# Fitting a nanobody to a helical surface of a GINS domain protein

The surface covered by the binder is largely helical, with leucine and valine side chains lying among acidic and basic ones. It belongs to the target, a GINS subunit domain-containing protein from Candidatus Woesearchaeota. The binder is a nanobody, and both chains are numbered sequentially, without an antibody numbering scheme.

Target sequence: MTEDDIAKQMKGLIQKYSLPSFKDLDNEFEVGAVETPCSSLLSSVRNKMIERVGYFIKVLDDLLYRPDNSYANMHEVQGFSESERKSLFHLYKKLILLDRTSLELNLLLDEKQDADFIKRLFDVWQDVKPELLELVRKMKHVWENDETQDDTATYFT

Starting nanobody: QVQLQESGGGSVQPGGSLTLSCAASGYTDDIFIMGWFRQAPGKENEGVAAIGILLGSKTYADSVKGRFTISRDNAKDTVYLRMNSLKPEDTAIYYCASKELFPYRTREYDYWGQGTQVTVSS

Structure prediction before any mutation:
Amino acid sequence: MTEDDIAKQMKGLIQKYSLPSFKDLDNEFEVGAVETPCSSLLSSVRNKMIERVGYFIKVLDDLLYRPDNSYANMHEVQGFSESERKSLFHLYKKLILLDRTSLELNLLLDEKQDADFIKRLFDVWQDVKPELLELVRKMKHVWENDETQDDTATYFT
Amino acid sequence: QVQLQESGGGSVQPGGSLTLSCAASGYTDDIFIMGWFRQAPGKENEGVAAIGILLGSKTYADSVKGRFTISRDNAKDTVYLRMNSLKPEDTAIYYCASKELFPYRTREYDYWGQGTQVTVSS
């Protein structure tokens, strides 16, 4: 199914439920990449949107609760203070609630509730995204300023 | 349940500087964003700057970029707006506002201060 096909099918639903435009949804969440919608297009769109949330849940889960999964996690977590990690837990909790709400909706199969969730997630994402960007920037900064790395010693030890 | 108190307003000449403060009190644990808005005489309220409380992300209106700086203290209960290179067009009542995230999120800010006057004139 092409992006143009999804955009056409979404037109009526966007009007019916006062959803964000297809362009805005696709720019933020790539909803035009939904591959094979089942009988419920809005459920497919919702699940596509929640994939983006799920990526950041995993980033936060690894950073906060599985730092020993990799050298990168162990190194990056040291770039955050205890206060910052507490703040990240609050963000993590909010994202988990979004994800679990979407899981609940997978069982309910209600088009109006899917529409209401899509609107809510889009609005909430506008507030959350700047903080997620700052998170990623801080993770990058840890690597940009690592003065302790000796490439020769690191390669052979 | 959140109270916001602005301070630091006043009168300055063009090109001058002022720093506004906004202290949050009450139940502040759920504040996600704090920001500054202003309303000039005869004009609509407009956003000036905002800061994310968790990690300090910052947003500015185009009209103040490069001149204004938003910041917060380490306790995250106080937000500052440092205003440099002030122009007569910056004359307004400046309001502090805060926004929570979930479950009752709207796009509007949830709590507002009383406002502090900033006047830029010769």
């Amino acid at each position: 199914m092409t992006e143009d096909d999804i955009a056409k099918q979404m037109k009526g639903l966007i009007q019916k439920y006062s959803l964000p435009s297809f362009k805005d949804l696709d720019n933020e969440f790539e909803v035009g990449a939904v591959e094979t919608p089942c009988s419920s297009l809005l459920s497919s769109v919702r699940n596509k949107m929640i994939e983006r949330v799920g990526y950041f849940i995993k980033v936060l889960d690894d950073l906060l609760y599985r730092p020993d999964n990799s050298y990168a996690n162990m190194h990056e977590v040291q770039g955050f203070s205890e206060s910052e990690r507490k703040s990240l837990f609050h963000l993590y909790k909010k994202l988990i609630l979004l994800d679990r709400t979407s899981l609940e909706l997978n069982l309910l199969l209600d088009e109006k509730q899917d529409a209401d969730f899509i609107k809510r997630l889009f609005d909430v994402w506008q507030d959350v995204k700047p903080e997620l960007l700052e998170l990623v920037r801080k993770m990058k900064h840890v690597w940009e300023n690592d003065e302790t790395q000796d490439d020769t010693a690191t390669y052979f030890t | 349940q959140v109270q916001l108190q602005e301070s630091g307003g006043g009168s300055v000449q063009p090109g001058g500087s002022l720093t506004l403060s906004c202290a949050a009190s009450g139940y502040t644990d759920d504040i996600f964003i704090m920001g500054w808005f202003r309303q000039a005489p005869g004009k609509e309220n407009e956003g000036v700057a905002a800061i994310g409380i968790l990690l300090g992300s910052k947003t500015y209106a185009d009209s103040v970029k490069g001149r204004f700086t938003i910041s917060r203290d380490n306790a995250k209960d106080t937000v500052y707006l440092r205003m440099n290179s002030l122009k007569p067009e910056d004359t307004a009542i400046y309001y502090c506002a805060s926004k929570e995230l979930f479950p009752y999120r709207t796009r509007e800010y949830d709590y507002w201060g009383q406002g502090t006057q900033v006047t830029v004139s010769s």

Every structure and every change in binding described here is computed, not measured. Each step makes its substitutions in the binder, working from the best design so far.

## 1. F32N+R107V

In the binder, F32 of CDR1 rests against target D127, V128 and E131, while R107 of CDR3 only grazes target D123. The pair of substitutions is predicted to destabilize the complex greatly and is discarded. No reliable pose emerges; losing the aromatic ring is a plausible cause, but the two effects cannot be separated.

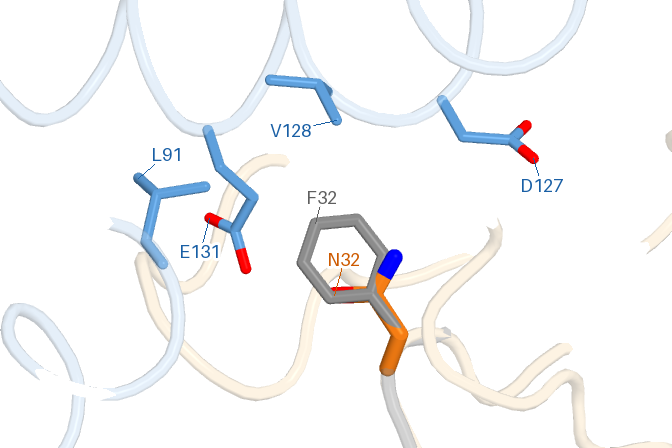
F32N overlaid on the earlier pose, with the old side chain gray, the new one orange, and target L91, D127, V128 and E131 blue. Here and below, any dashes link polar atoms that lie close in one sampled model; the discussion ignores those that don't recur across predictions.

## 2. F32Y

This substitution adds a hydroxyl to the ring lying on target D127, V128 and E131. The variant is predicted to underperform the best design so far. Its placement is uncertain, but the site may lack room or a polar partner for the hydroxyl.

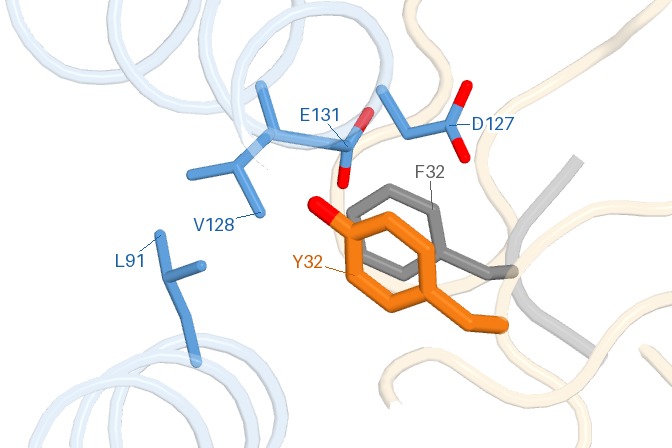
F32Y beside target L91, D127, V128 and E131.

## 3. I33N+G56Y

Binder I33 leans on target D127, and G56 in CDR2 brushes target E131. Together the substitutions weaken predicted binding. The new contacts are unresolved, so either lost nonpolar packing or added bulk in the loop could be responsible.

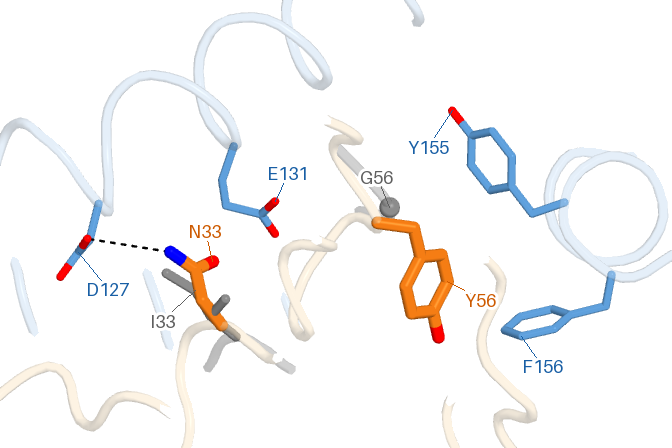
I33N+G56Y with target D127, E131, Y155 and F156.

## 4. L55H

L55 in CDR2 sits among target L88, E131, E134 and L135, and its backbone hydrogen-bonds to E131. All told, the variant is expected to bind far more weakly. It cannot be placed with confidence, though a rigid, polar imidazole probably suits the target's leucines poorly.

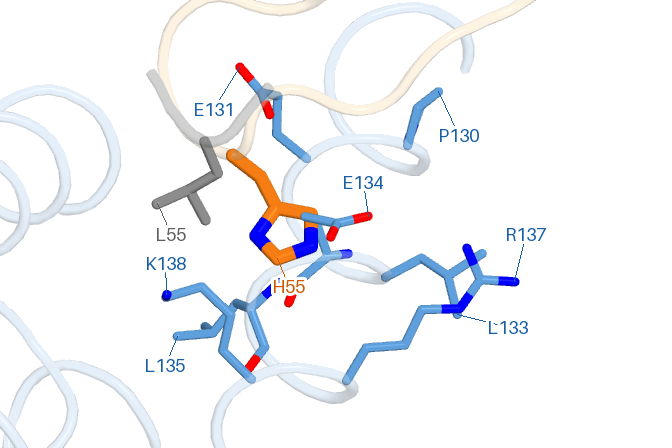
L55H overlaid on the earlier pose, near target E131, E134, L135 and K138.

## 5. I33L+F102L

Binder I33 contacts target D127, and F102 in CDR3 lies against target K94. If the binder takes on both leucines, its modelled engagement is severely impaired. No dependable structure shows why, but since both positions stay hydrophobic, shape seems to matter at one or both.

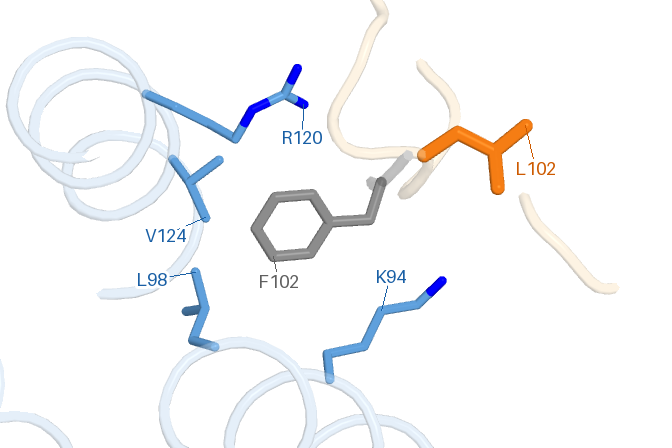
F102L overlaid on the earlier pose, with target K94, L98, R120 and V124.

## 6. F102Y

Here the binder's ring against target K94 gains a hydroxyl. The substitution is computed to destabilize the complex. The geometry remains unsettled; one possibility is that the hydroxyl must shed water without gaining a hydrogen bond in return.

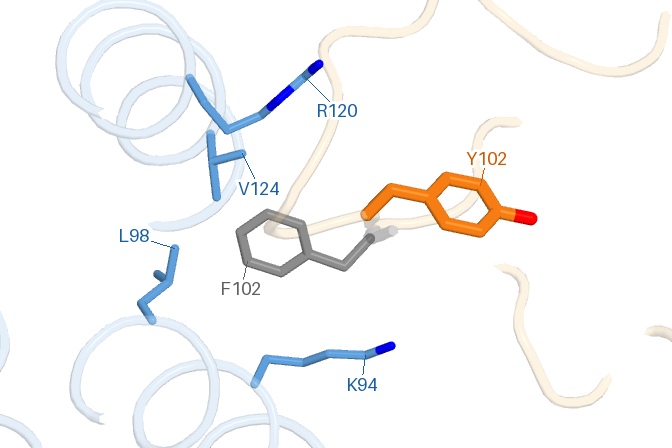
F102Y beside target K94, L98, R120 and V124.

## 7. F32H+L54I

Binder F32 covers target D127, V128 and E131, while L54 in CDR2 touches target S87 and L91 and bonds to E131 through its backbone. The double variant is predicted to fall short of the best design so far. Without a trustworthy pose, the smaller, more polar ring and the shifted branch point are both possible causes.

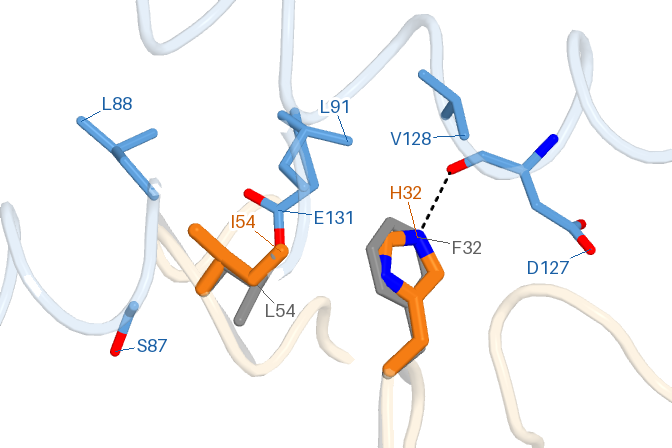
F32H+L54I among target S87, L88, L91, D127, V128 and E131.

## 8. L54R+S57N

Binder L54 meets target S87 and L91, while binder S57 rests on target P130 and hydrogen-bonds to E131. These CDR2 substitutions weaken computed binding. Their contacts are unclear, but either larger side chain might disturb the loop's hydrogen bonds to target E131.

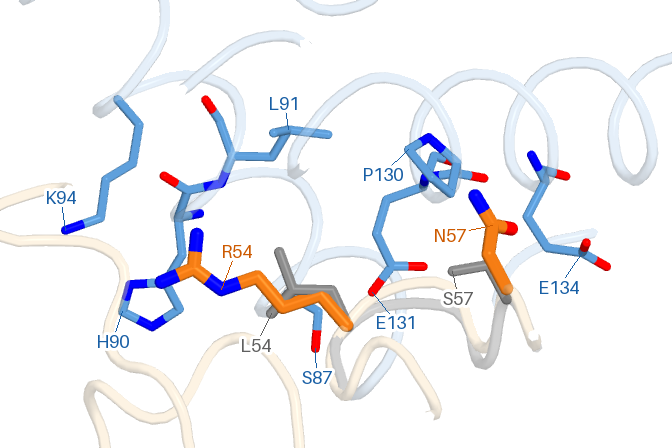
L54R+S57N overlaid on the earlier pose, near target S87, L91, P130 and E131.

## 9. L54F+R107L

This step enlarges the residue facing target S87 and L91 and removes a positive charge at the edge of target D123. Overall, the variant is predicted to bind more weakly, so the starting design stays in place. No firm pose distinguishes crowding at position 54 from an effect at 107.

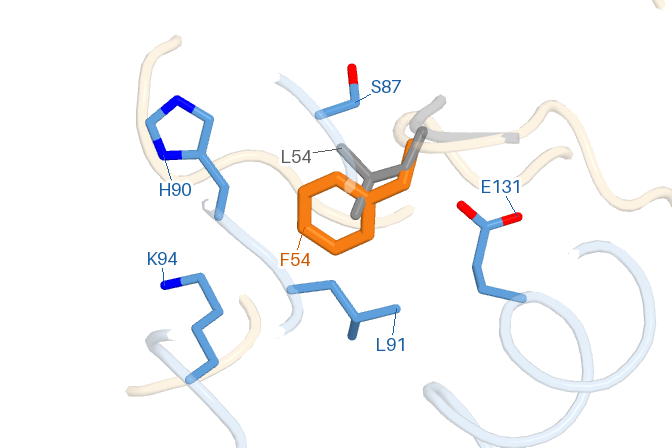
L54F with target S87, H90, L91, K94 and E131.

## 10. I53M+T106L

I53 in CDR2 makes a backbone hydrogen bond to target E131, whereas T106 in CDR3 has no lasting contact. With both substitutions, engagement is expected to be enhanced, and they are carried forward.

Binder L106 now packs against target R120 and D123, M53 only skims target E131, and binder L55 also reaches target E84. Charged side chains have methylene groups on which a leucine can rest, so the added CDR3 packing is a reasonable explanation, although neither substitution is tested alone.

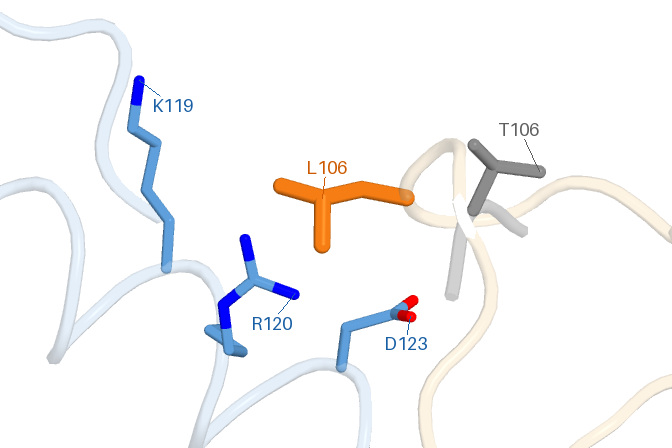
T106L beside target K119, R120 and D123.

## 11. F32I+K99R

Binder F32 still lies on target D127, V128 and E131, and K99 in CDR3 both packs against D127 and forms a salt bridge with it. The combination is predicted to destabilize the complex severely. Its binding mode is undetermined. Arginine keeps the charge, which suggests that the lost ring, the altered shape of the cation, or both are costly.

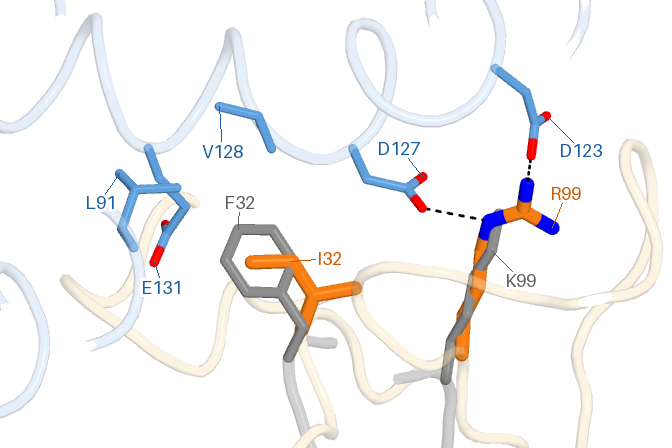
F32I+K99R with target L91, D123, D127, V128 and E131.

## 12. F32V

Valine replaces the binder's ring over target D127, V128 and E131. This binder is predicted to trail the best design so far by a wide margin. No convincing pose results, but valine is probably too short to span those residues. Together with F32Y, this suggests a need for a broad, nonpolar ring.

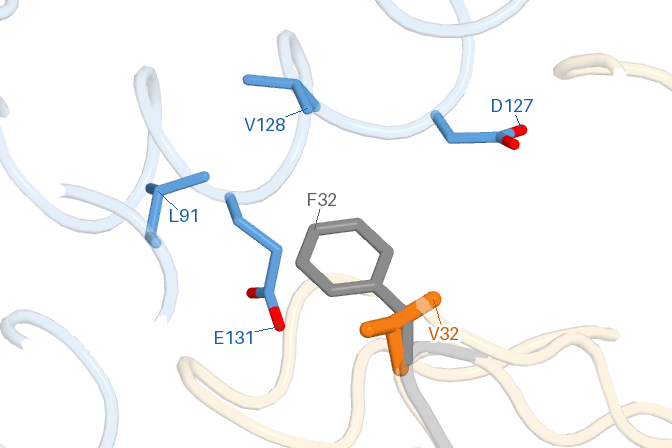
F32V overlaid on the earlier pose, with target L91, D127, V128 and E131.

## 13. K99N

Binder K99 pairs with the carboxylate of target D127. Placing asparagine at this CDR3 position sharply weakens predicted binding. Although the new arrangement is uncertain, a short, neutral amide cannot make the salt bridge, which likely explains the loss.

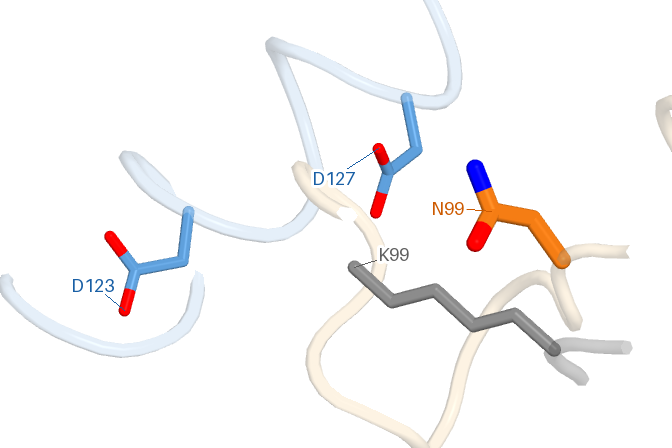
K99N near target D123 and D127.

## 14. I33L

The binder's isoleucine against target D127 again becomes leucine, this time alone. The variant is computed to bind far more weakly, so I33L could by itself account for step 5. No reliable contacts are available, but as the residues are isomers, branching next to the backbone may matter for packing or loop shape.

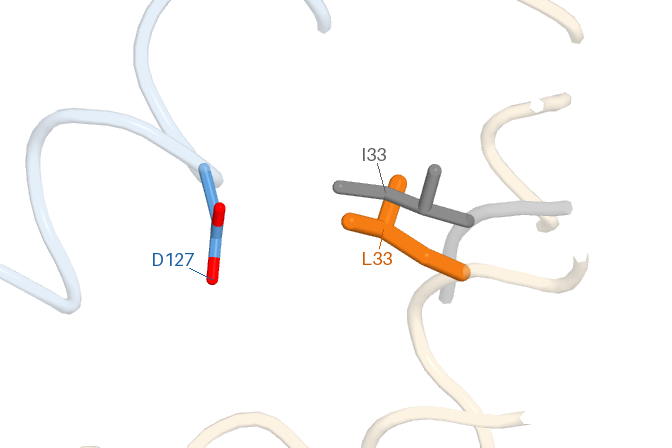
I33L beside target D127.

## 15. L55M

Binder L55 now touches target E84, L88, E134 and L135, with its backbone bonded to E131. If the binder takes on methionine here, its engagement is predicted to improve, and the substitution is kept.

M55 retains the backbone bond and the contacts with target L88, E134 and L135, while trading E84 for packing against E131. Unlike histidine, methionine is flexible and nonpolar, which may let it settle more closely against the target's leucines.

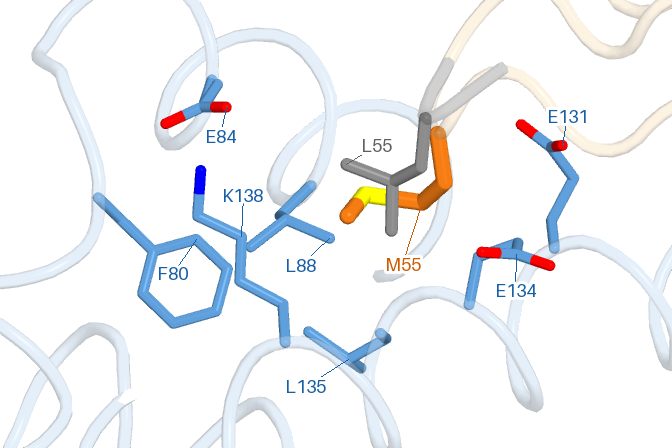
L55M among target F80, E84, L88, E131, E134, L135 and K138.

## 16. E100D

E100 in CDR3 makes no persistent contact with the target. Shortening it leaves the predicted stability of the complex about unchanged, and the substitution is not kept. D100 likewise has no steady partner, which probably explains the tolerance. A salt bridge appears between binder D30 and target K94, without evident net benefit.

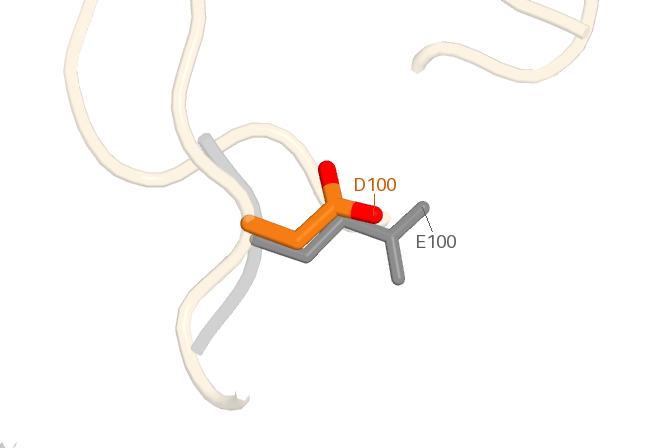
E100D, with no target residue near enough to draw.

## 17. L54T+R107G

Binder L54 rests on target S87 and L91 and bonds to E131 through its backbone, while binder R107 now forms a salt bridge with target D123. The binder with both substitutions is predicted to outbind the best design so far, and replaces it.

T54 keeps the leucine's contacts and adds packing against target L88 and E131. G107 makes a backbone hydrogen bond to target D123 in place of the salt bridge, and binder L106 gains target K119. Smaller residues may let both loops approach more closely. That would fit the predicted losses with bulkier replacements at 54 and 107, but neither position is ever changed alone.

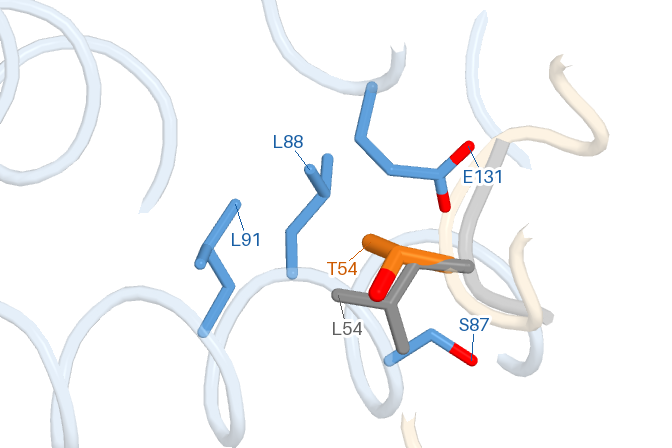
L54T with target S87, L88, L91 and E131.

## The resulting design and the target's preferences

The best design overall carries I53M+L54T+L55M+T106L+R107G. It is predicted to bind far better than the starting nanobody, with moderate confidence in the modelled interface.

Final nanobody: QVQLQESGGGSVQPGGSLTLSCAASGYTDDIFIMGWFRQAPGKENEGVAAIGMTMGSKTYADSVKGRFTISRDNAKDTVYLRMNSLKPEDTAIYYCASKELFPYRLGEYDYWGQGTQVTVSS

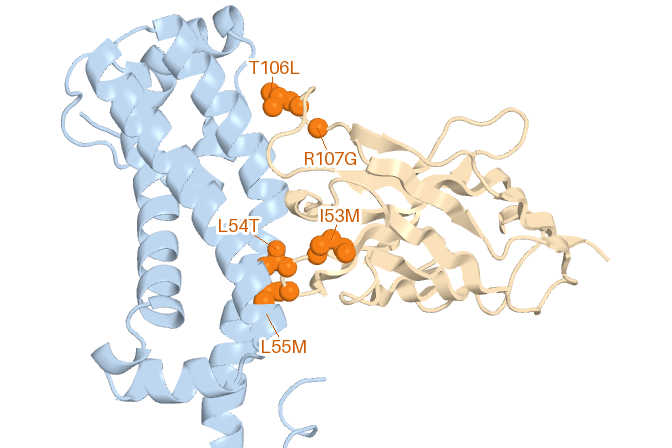
The whole final complex, with the target pale blue, the binder pale orange, and side chains that differ from the start as orange spheres.

The predictions favor a binder that gives the target's acidic residues polar partners and surrounds them with well-fitted packing. Target E131 takes hydrogen bonds from the backbone of binder residues 54 to 57 and from the S57 side chain. Target D127 pairs with binder K99, and target K94 with binder D30.

For packing, the predictions favor phenylalanine at binder positions 32 and 102, isoleucine at 33 and flexible methionine at 55, alongside the unvaried L101 on target K94, V124 and V128. Methionine at 53 with leucine at 106, and threonine at 54 with glycine at 107, are supported only as pairs.

They disfavor a hydroxyl on either of those phenylalanines, a small side chain at 32, histidine at 55 and neutral asparagine at 99. Even leucine in place of isoleucine at 33 carries a large predicted cost, so this surface appears to select for side-chain shape as well as chemical class.